# Antibody substitutions at a plant lectin surface

The surface this antibody Fv covers combines hydrophobic side chains on strands with loops bearing both positive and negative charges. It belongs to the bulb-type lectin domain of At5g35370, a G-type lectin S-receptor-like serine/threonine-protein kinase from Arabidopsis thaliana.

Target sequence: TASNLRFVDSSKGAFLLSRNSIFKAGLFSPGGDDSSTGFYFSVVHVDSGSTIWSSNRDSPVSSSGTMNLTPQGISVIEDGKSQIPVWSTPVLASPVKSLRLTDAGNLLLLDHLNVSLWESFD

Starting antibody: VH: QVQLVQSGAEVKKPGASVKVSCKASGYKIRWHVMEWVRQAPRQGLEWMGEIFFHIDMTRLNQKFKDRVTMTRDTSTSTVYMELSSLRSEDTAVYYCARENDFDNFAYWGQGTLVTVSS VL: DIVMTQTPLSLSVTPGQPASISCRSSQSLYHLIFGSQLYWYLHKPGQPPQLLIYEASKRASGVPDRFSGSGSGTDFTLKISRVEAEDVGVYYCMQYLQLPYTFGGGTKVEIK

Structure prediction before any mutation:
């Protein structure tokens, strides 16, 4: 369960919001909605739109792409014939229980004891 | 283990400025928010503001907006709080603190006494 | 600014007896996703403040289970089931919902 997940009803889909509302995480396009640059699973500073961190830098996905959270971690997949992720977290030491976006804009994957298995600010 | 070590006590005259440092040690300090809180003699705690270490962004208590500057030096893992145009009511112990991964003010420096007297 | 009011201003407690501290905020501290944004700190003489309770009721790491927090909305309570000598100091509540973050005026706890 994501402890700071917030669903915002919009054409842009769901995203996580940090407790202080400074950062958001989700599939975003740097040029805005429907940009030709494609979509990246990223952390963005809400007020400025600046990208703080991005996962699939070399392999953007279309608006049909997905970010998937499983006990094995995070994967970003382009919708279509292939189910091979364009990006995924590495093999993790134990199953993921939750995803957290901190006040600092760091993404954490946590196990059932709230021990960090992976973080975006590596 | 996270440790925050602050610069030593200072005595200043009204109208001067003071710059207090807070050096952090411990894992991943660059990914956290650093806070500044003060306590005047026989008074409660007062939040002054915060600095985002990795993106050099600050959010300040409007009470101090025109007189406080917060900066950081990533090479030394140090944050600074500078308070200008000092008044006698600025006499206080100034603390830095750090948010942990669960957004709590979990780690505090030892405090820095700033005395403003004529 | 959210005003935080603590009562009492001081407590004198016989060792082993309970203590209760009240904190009231001028507006609700409830966050839909993150719960009550109310924190409790202990400030012992000569030491920096120490986090005791976060999100109104969750004990921080290493805090003894004789400390408990409760409440919601605008009314919050910190309880110490059996006060010990090391519990002496000034207790502060803090709201963490909106800027500027603000503290209560403090409650001094002493041993009789």
């Amino acid at each position: 369960t994501a402890s700071n997940l917030r669903f915002v009803d919009s054409s842009k889909g769901a995203f996580l919001l940090s407790r202080n509302s400074i950062f958001k995480a989700g599939l975003f396009s740097p040029g805005g909605d429907d940009s030709s640059t494609g979509f990246y699973f990223s952390v963005v500073h809400v007020d400025s739109g600046s990208t703080i961190w991005s996962s699939n830098r070399d392999s953007p996905v279309s608006s049909s792409g997905t970010m998937n959270l499983t006990p094995q971690g995070i994967s970003v997949i382009e919708d279509g014939k292939s189910q091979i992720p364009v990006w995924s977290t590495p093999v993790l030491a134990s199953p993921v229980k939750s995803l957290r976006l901190t006040d600092a804009g760091n993404l954490l994957l946590l196990d059932h004891l709230n021990v960090s298995l992976w973080e975006s600010f590596d | 283990q996270v440790q925050l070590v602050q610069s030593g006590a200072e005595v200043k005259k009204p109208g001067a400025s003071v710059k207090v440092s807070c050096k952090a040690s411990g894992y991943k300090i660059r990914w956290h928010v650093m806070e500044w809180v003060r306590q005047a003699p026989r008074q409660g705690l007062e939040w002054m503001g915060e600095i985002f270490f990795h993106i050099d962004m600050t959010r300040l208590n409007q009470k101090f907006k025109d007189r406080v500057t917060m900066t950081r030096d990533t090479s030394t893992s140090t944050v600074y709080m500078e308070l200008s145009s000092l008044r006698s009511e600025d006499t206080a112990v100034y603390y830095c603190a750090r948010e942990n991964d669960f957004d709590n003010f979990a780690y505090w420096g030892q405090g820095t006494l700033v005395t403003v007297s004529s | 600014d959210i005003v935080m009011t603590q009562t009492p201003l001081s407590l004198s407690v016989t060792p082993g007896q309970p203590a209760s501290i009240s904190c009231r905020s001028s507006q609700s501290l409830y966050h839909l996703i993150f719960g009550s944004q109310l924190y409790w700190y202990l400030h012992k003489p000569g030491q920096p403040p120490q986090l005791l309770i976060y999100e109104a009721s969750k004990r921080a790491s290493g805090v003894p289970d004789r400390f408990s927090g409760s409440g919601s909305g605008t009314d919050f309570t910190l309880k110490i089931s059996r006060v010990e000598a090391e519990d002496v100091g000034v207790y502060y509540c803090m709201q963490y919902l909106q800027l500027p973050y603000t503290f209560g005026g403090g409650t001094k706890v002493e041993i009789k």

Every structure and every change in binding here comes from prediction, not measurement. Binder residues carry VH or VL, and residues without a prefix belong to the target. Numbering runs sequentially along each chain, without an antibody scheme. Each round modifies the parent, the best design so far.

## Round 1

VH Trp31 contacts Phe121 and hydrogen-bonds to its backbone. VH Asp103 forms a salt bridge with Arg100 but lies against the target's own Asp103, while VL Phe34 touches Asn4 and Arg19. Is predicted binding better after VH W31A, VH D103G and VL F34Y?

Slightly better, yes, and this variant becomes the parent. VH Ala31 still touches Phe121, now joined by VH Arg30, and VH Gly103 makes no lasting contact. VL Tyr34 hydrogen-bonds to the Leu17 backbone and meets Ser18, Arg19 and Arg100. Less repulsion and the added hydroxyl may both help, but their effects are not separated.

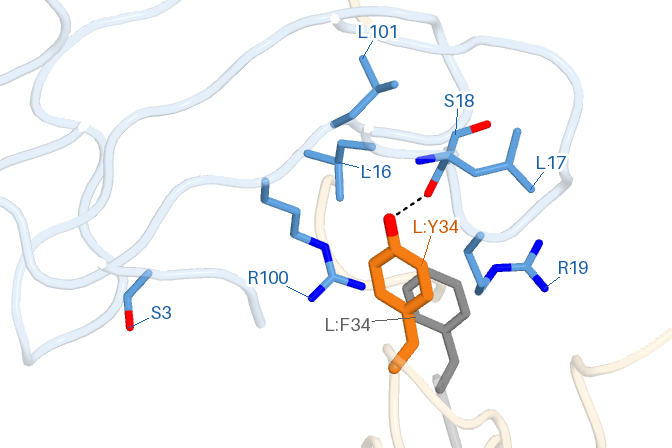
VL F34Y, with the old side chain gray, the new one orange, and target residues including Leu17, Arg19 and Arg100 blue. Each close-up shows one of several predicted models, with close polar atoms joined by dashes; the text counts only contacts that most of the models share.

## Round 2

VH Ala31 rests against Phe121. Relative to the parent, is the VH A31W variant modelled as a tighter or a looser binder?

Looser, so alanine stays. The restored tryptophan touches Phe121, but VH Arg30 loses that contact and VH Lys28 loses its salt bridge to Glu119. The bulky ring probably disturbs its neighbours.

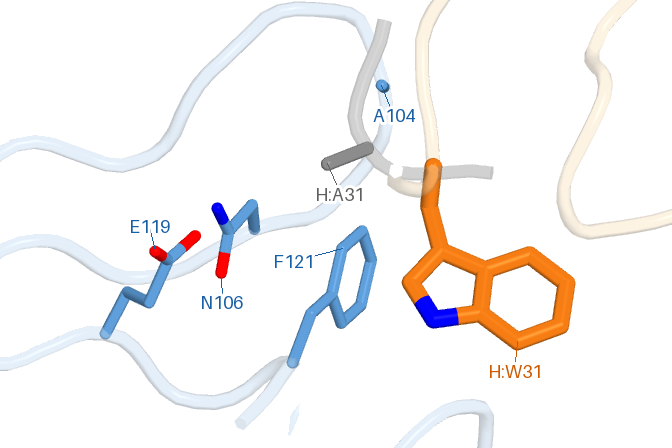
VH A31W beside Glu119 and Phe121.

## Round 3

VH Met57 lies against Ile22. Should we expect VH M57L to be a downgrade?

No, it is a slight predicted upgrade and is carried forward. Leucine keeps the Ile22 contact, and nearby VH Ile55 now reaches His45. A branched, less flexible side chain may fit this hydrophobic patch more snugly.

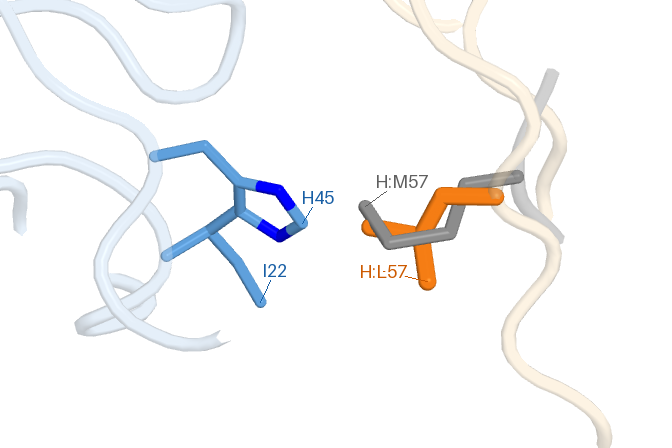
VH M57L with Ile22 and His45.

## Round 4

VH Ala31 touches Phe121, and VH Phe52 touches Phe23 and Ala104. VL Tyr96 hydrogen-bonds to Asp103 and, through its own backbone, to Arg19. What affinity change is expected from VH A31W, VH F52I and VL Y96N?

None to speak of, and the parent stays. VH Trp31 again contacts Phe121 as VH Arg30 lets go. VH Ile52 meets Ile22 and Phe23. VL Asn96 holds Arg19 but not Asp103, and VH Glu99 gains a salt bridge to Arg19. Since the tryptophan alone is unfavorable in round 2, the other substitutions may be offsetting it.

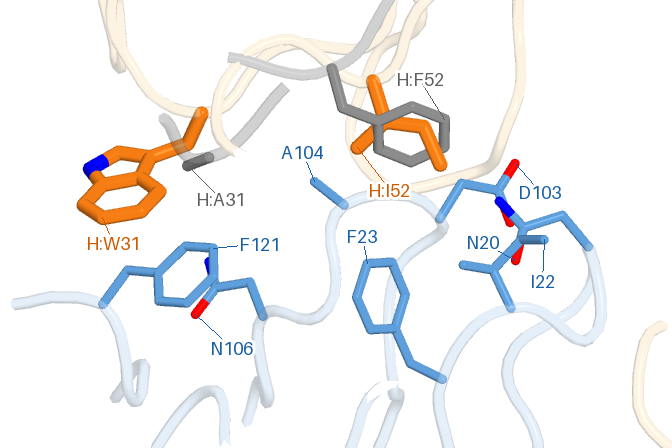
VH F52I and VH A31W near Ile22, Phe23, Ala104 and Phe121.

## Round 5

VH Asp56 has no stable target contact, VH Phe102 lies against Arg100, Leu110 and Asn114, and VL Tyr96 engages Arg19 and Asp103. Is combining VH D56N, VH F102Y and VL Y96H predicted to improve, impair or maintain binding?

It likely maintains binding, and is not kept. VH Asn56 stays out of contact. VH Tyr102 hydrogen-bonds to the Asn114 backbone but leaves Leu110, and VL His96 trades the Asp103 bond for another to Arg19. VH Asp101 loses its backbone bond to Arg100, so gains and losses may cancel.

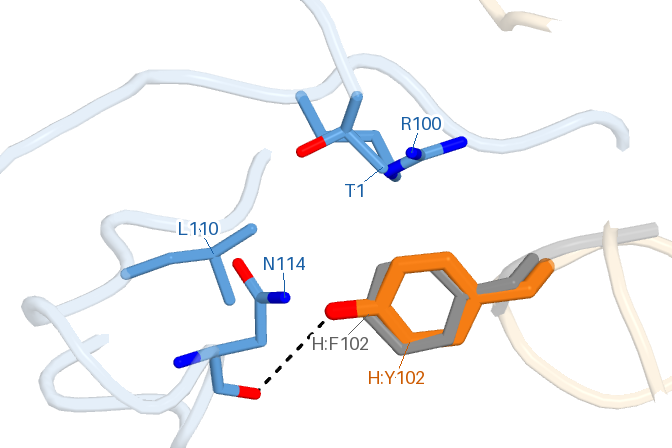
VH F102Y among Arg100, Leu110 and Asn114.

## Round 6

VL His31 grazes Arg19, VL Tyr101 hydrogen-bonds to it, and VL Tyr34 contacts Leu17, Ser18, Arg19 and Arg100. What would you anticipate from VL H31E, VL Y34W and VL Y101Q?

A decline in computed binding, leaving the parent in place. VL Glu31 only skims the target. VL Trp34 touches Arg6, Arg19 and Arg100 without the Leu17 bond, and VL Gln101 loses hold of Arg19. Removing both tyrosines' hydrogen bonds is a plausible cause, though no single substitution can be blamed.

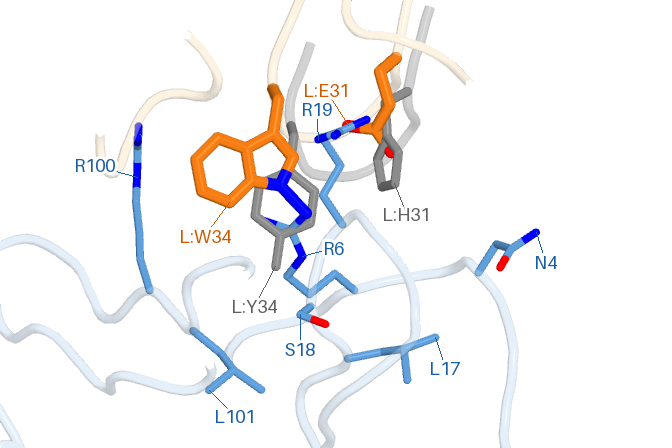
VL Y34W and VL H31E near Arg6, Leu17, Arg19 and Arg100.

## Round 7

VH His54 touches the target's Ile52 and hydrogen-bonds to the Ala104 backbone. VH Asp101 contacts Thr102 and Leu108 while its backbone bonds to Arg100, and VL Leu97 brushes Arg19. Is modelled binding better after VH H54L, VH D101W and VL L97D?

No, it is slightly worse, and the variant is dropped. VH Trp101 and VL Asp97 keep much the same contacts as before. VH Leu54 touches the target's Ile52 and Phe121, but its side chain cannot hydrogen-bond to Ala104, which may contribute.

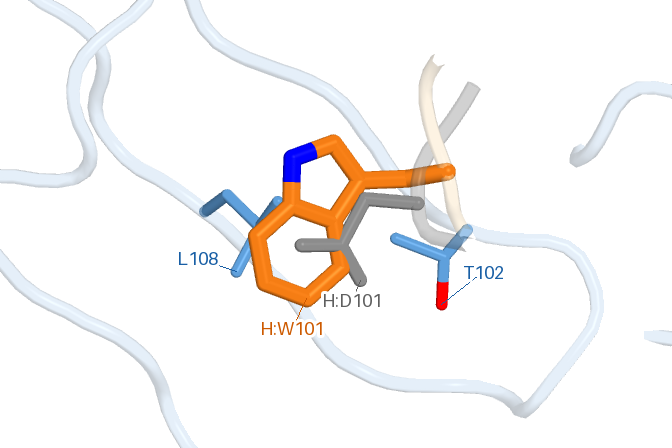
VH D101W beside Thr102 and Leu108.

## Round 8

VH Ile29 makes no persistent contact with the target. Is the VH I29V variant predicted to bind more tightly or more loosely?

Neither: expected affinity about matches the parent, which stays. Valine is also out of contact. VH Lys28 eases away from Glu119 and VH Ala31 from Phe121, suggesting that this packing contributes little.

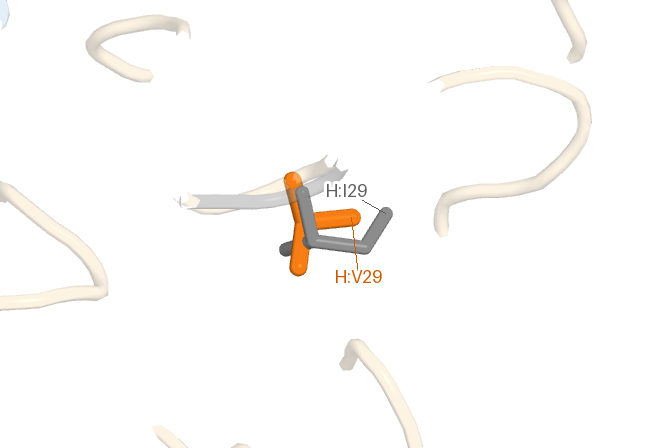
VH I29V, with no target residue close enough to draw.

## Round 9

VH His54 contacts the target's Ile52 and Ala104; VH Asp101 contacts Arg100, Thr102 and Leu108; and VL Tyr96 contacts Arg19 and Asp103. Should VH H54Y, VH D101E and VL Y96E together count as a downgrade?

Yes, a slight one in predicted binding, so they are not kept. VH Tyr54 bonds to the backbone of the target's Ile52 instead of Ala104, and VH Glu101 retains only Leu108. VL Glu96 forms a salt bridge with Arg19 but sits near Asp103. That repulsion and the reduced contact with Arg100 may outweigh the new attraction.

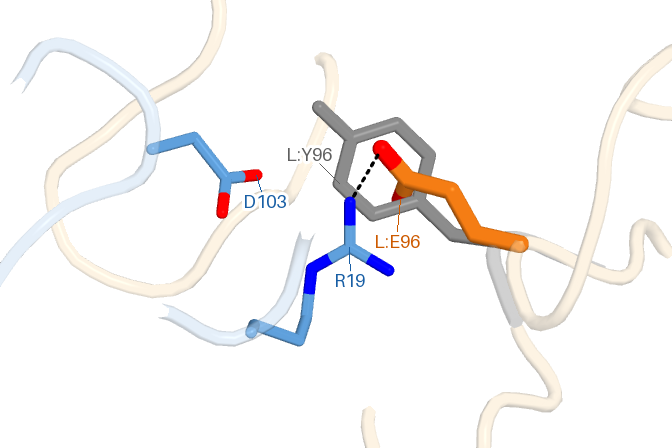
VL Y96E with Arg19 and Asp103.

## Round 10

VH Phe52 rests on Phe23 and Ala104, VH Phe53 has no regular target partner, and VL Tyr96 bonds to Arg19 and Asp103. What is the expected affinity change for VH F52I, VH F53P and VL Y96N?

An increase, making this the parent. VH Ile52 adds Ile22 to the old contacts, while VH Pro53 remains off the target. VL Asn96 keeps the backbone bond to Arg19, and VH Glu99 again pairs with that arginine. Smaller side chains may let the surfaces settle together, and proline may shape the loop. Round 4 differs at both VH 31 and VH 53, so it does not isolate the proline.

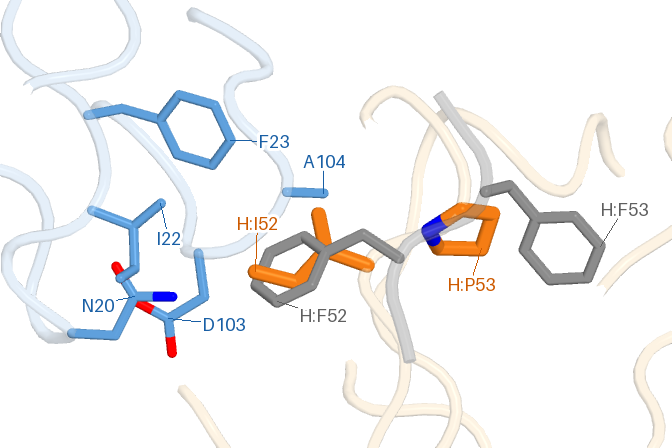
VH F52I and VH F53P near Ile22, Phe23 and Ala104.

## Round 11

VL Asn96 lies against Arg19 and bonds to it through the binder's backbone. If you try VL N96W, what should happen to binding?

The prediction is a decline, so asparagine stays. Tryptophan keeps both interactions, but VH Glu99 loses its Arg19 salt bridge and its packing against Asp103, and VL Tyr34 loses its Leu17 bond. The large ring probably crowds the residues around Arg19.

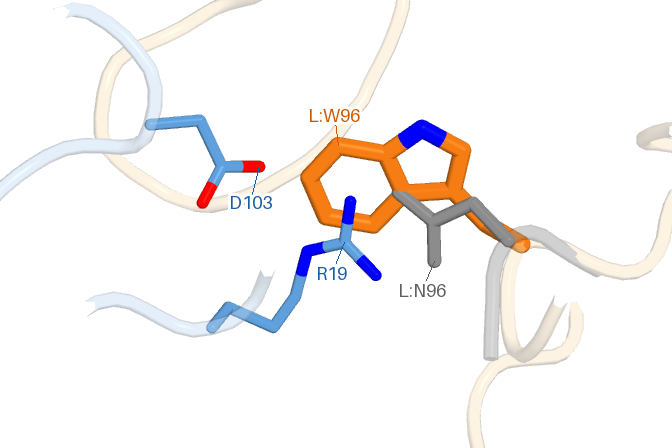
VL N96W beside Arg19 and Asp103.

## Round 12

VH His32 grazes Ala104, and VH Ile52 contacts Ile22, Phe23 and Ala104. VH Glu99 pairs with Arg19 while lying next to Asp103. Would you estimate that VH H32W, VH I52W and VH E99R improve, impair or maintain binding?

They are predicted to impair it severely, and the parent stands. The variant cannot be placed reliably on the target, so contacts offer no explanation. Excess bulk and a positive charge facing Arg19 are possible causes.

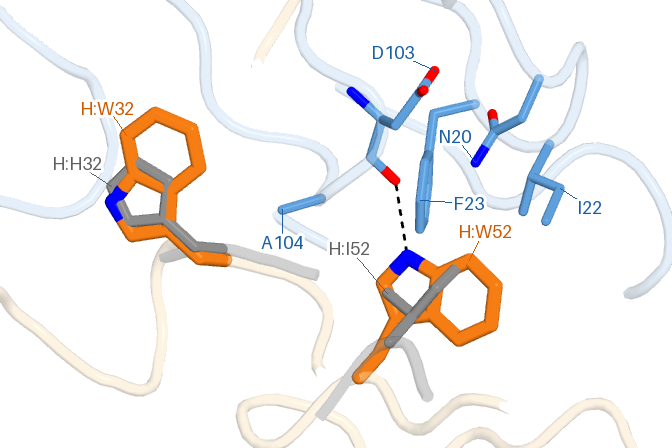
VH I52W and VH H32W with Ile22, Phe23 and Ala104.

## Round 13

VH Ala31 now only skims Ala104, Asn106 and Phe121. VH His54 touches the target's Ile52 and Phe121, and VL Gln37 touches Arg19. Is computed binding better after VH A31K, VH H54N and VL Q37L?

Not better, just about unchanged, so none is kept. VH Lys31 touches Phe121 and forms salt bridges with Glu119 and Asp122. VH Asn54 makes only glancing contact, and VL Leu37 still meets Arg19. Salt bridges exposed to water often add little, and lost packing may cancel any gain.

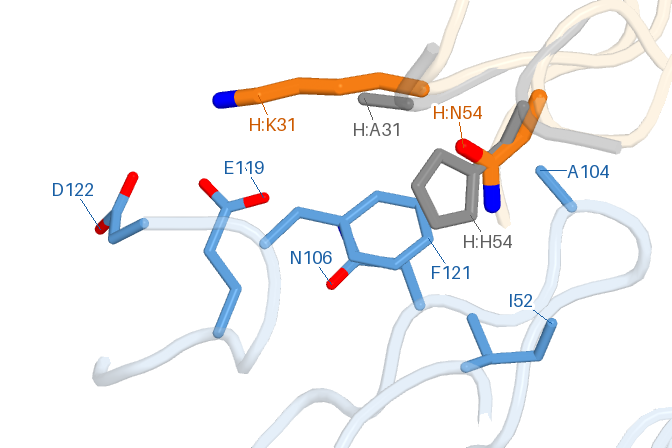
VH A31K and VH H54N near the target's Ile52, Glu119, Phe121 and Asp122.

## Round 14

VL Leu97 makes only slight contact with Arg19. Is the VL L97Q variant expected to be a tighter or a looser binder?

Neither, by prediction, and the parent stays. Glutamine is just as peripheral. The salt bridge between VH Glu99 and Arg19 disappears without evident cost, so that bridge alone is unlikely to explain rounds 10 and 11.

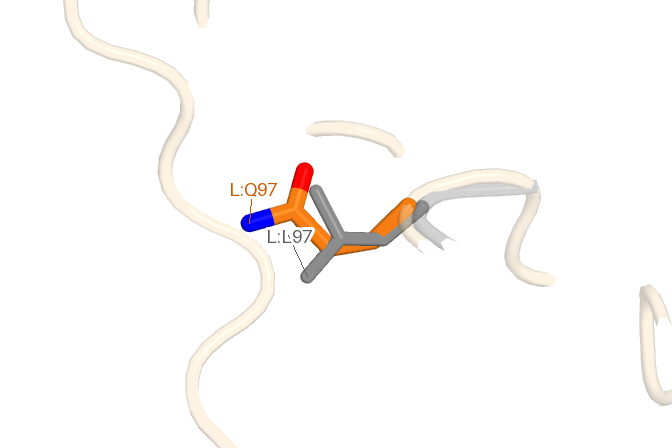
VL L97Q, with no target residue near enough to show.

## What the predictions favor

The best design is the round 10 variant, predicted to bind far better than the start. It carries VH W31A, F52I, F53P, M57L and D103G, with VL F34Y and Y96N.

Final antibody: VH: QVQLVQSGAEVKKPGASVKVSCKASGYKIRAHVMEWVRQAPRQGLEWMGEIIPHIDLTRLNQKFKDRVTMTRDTSTSTVYMELSSLRSEDTAVYYCARENDFGNFAYWGQGTLVTVSS VL: DIVMTQTPLSLSVTPGQPASISCRSSQSLYHLIYGSQLYWYLHKPGQPPQLLIYEASKRASGVPDRFSGSGSGTDFTLKISRVEAEDVGVYYCMQNLQLPYTFGGGTKVEIK

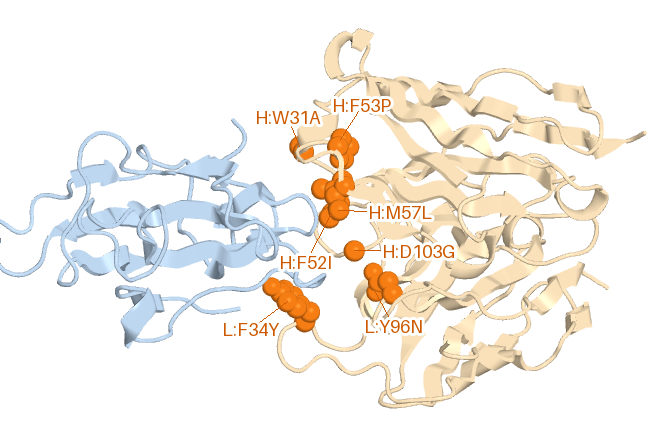
The final complex, with the target pale blue, the binder pale orange and side chains that differ from the start as orange spheres.

Over Ile22, Phe23 and His45, the predictions favor branched hydrophobic residues: isoleucine at VH 52 and VH 55, and leucine at VH 57. VH Asp101 and VH Phe102 cover the strands bearing Arg100, Leu108 and Leu110. Around Arg19, the favored design offers hydrogen bonds from VL Tyr34, VL Tyr101 and the backbone of a compact VL Asn96, with VH Glu99 supplying an opposite charge.

The clearest thing to avoid is tryptophan at VH 31 or VL 96, since each lowers predicted binding on its own. Grouped substitutions argue more tentatively against an acid at VH 103 facing the target's Asp103, against removing the two VL tyrosines, and against combining large rings at VH 32 and VH 52 with arginine at VH 99.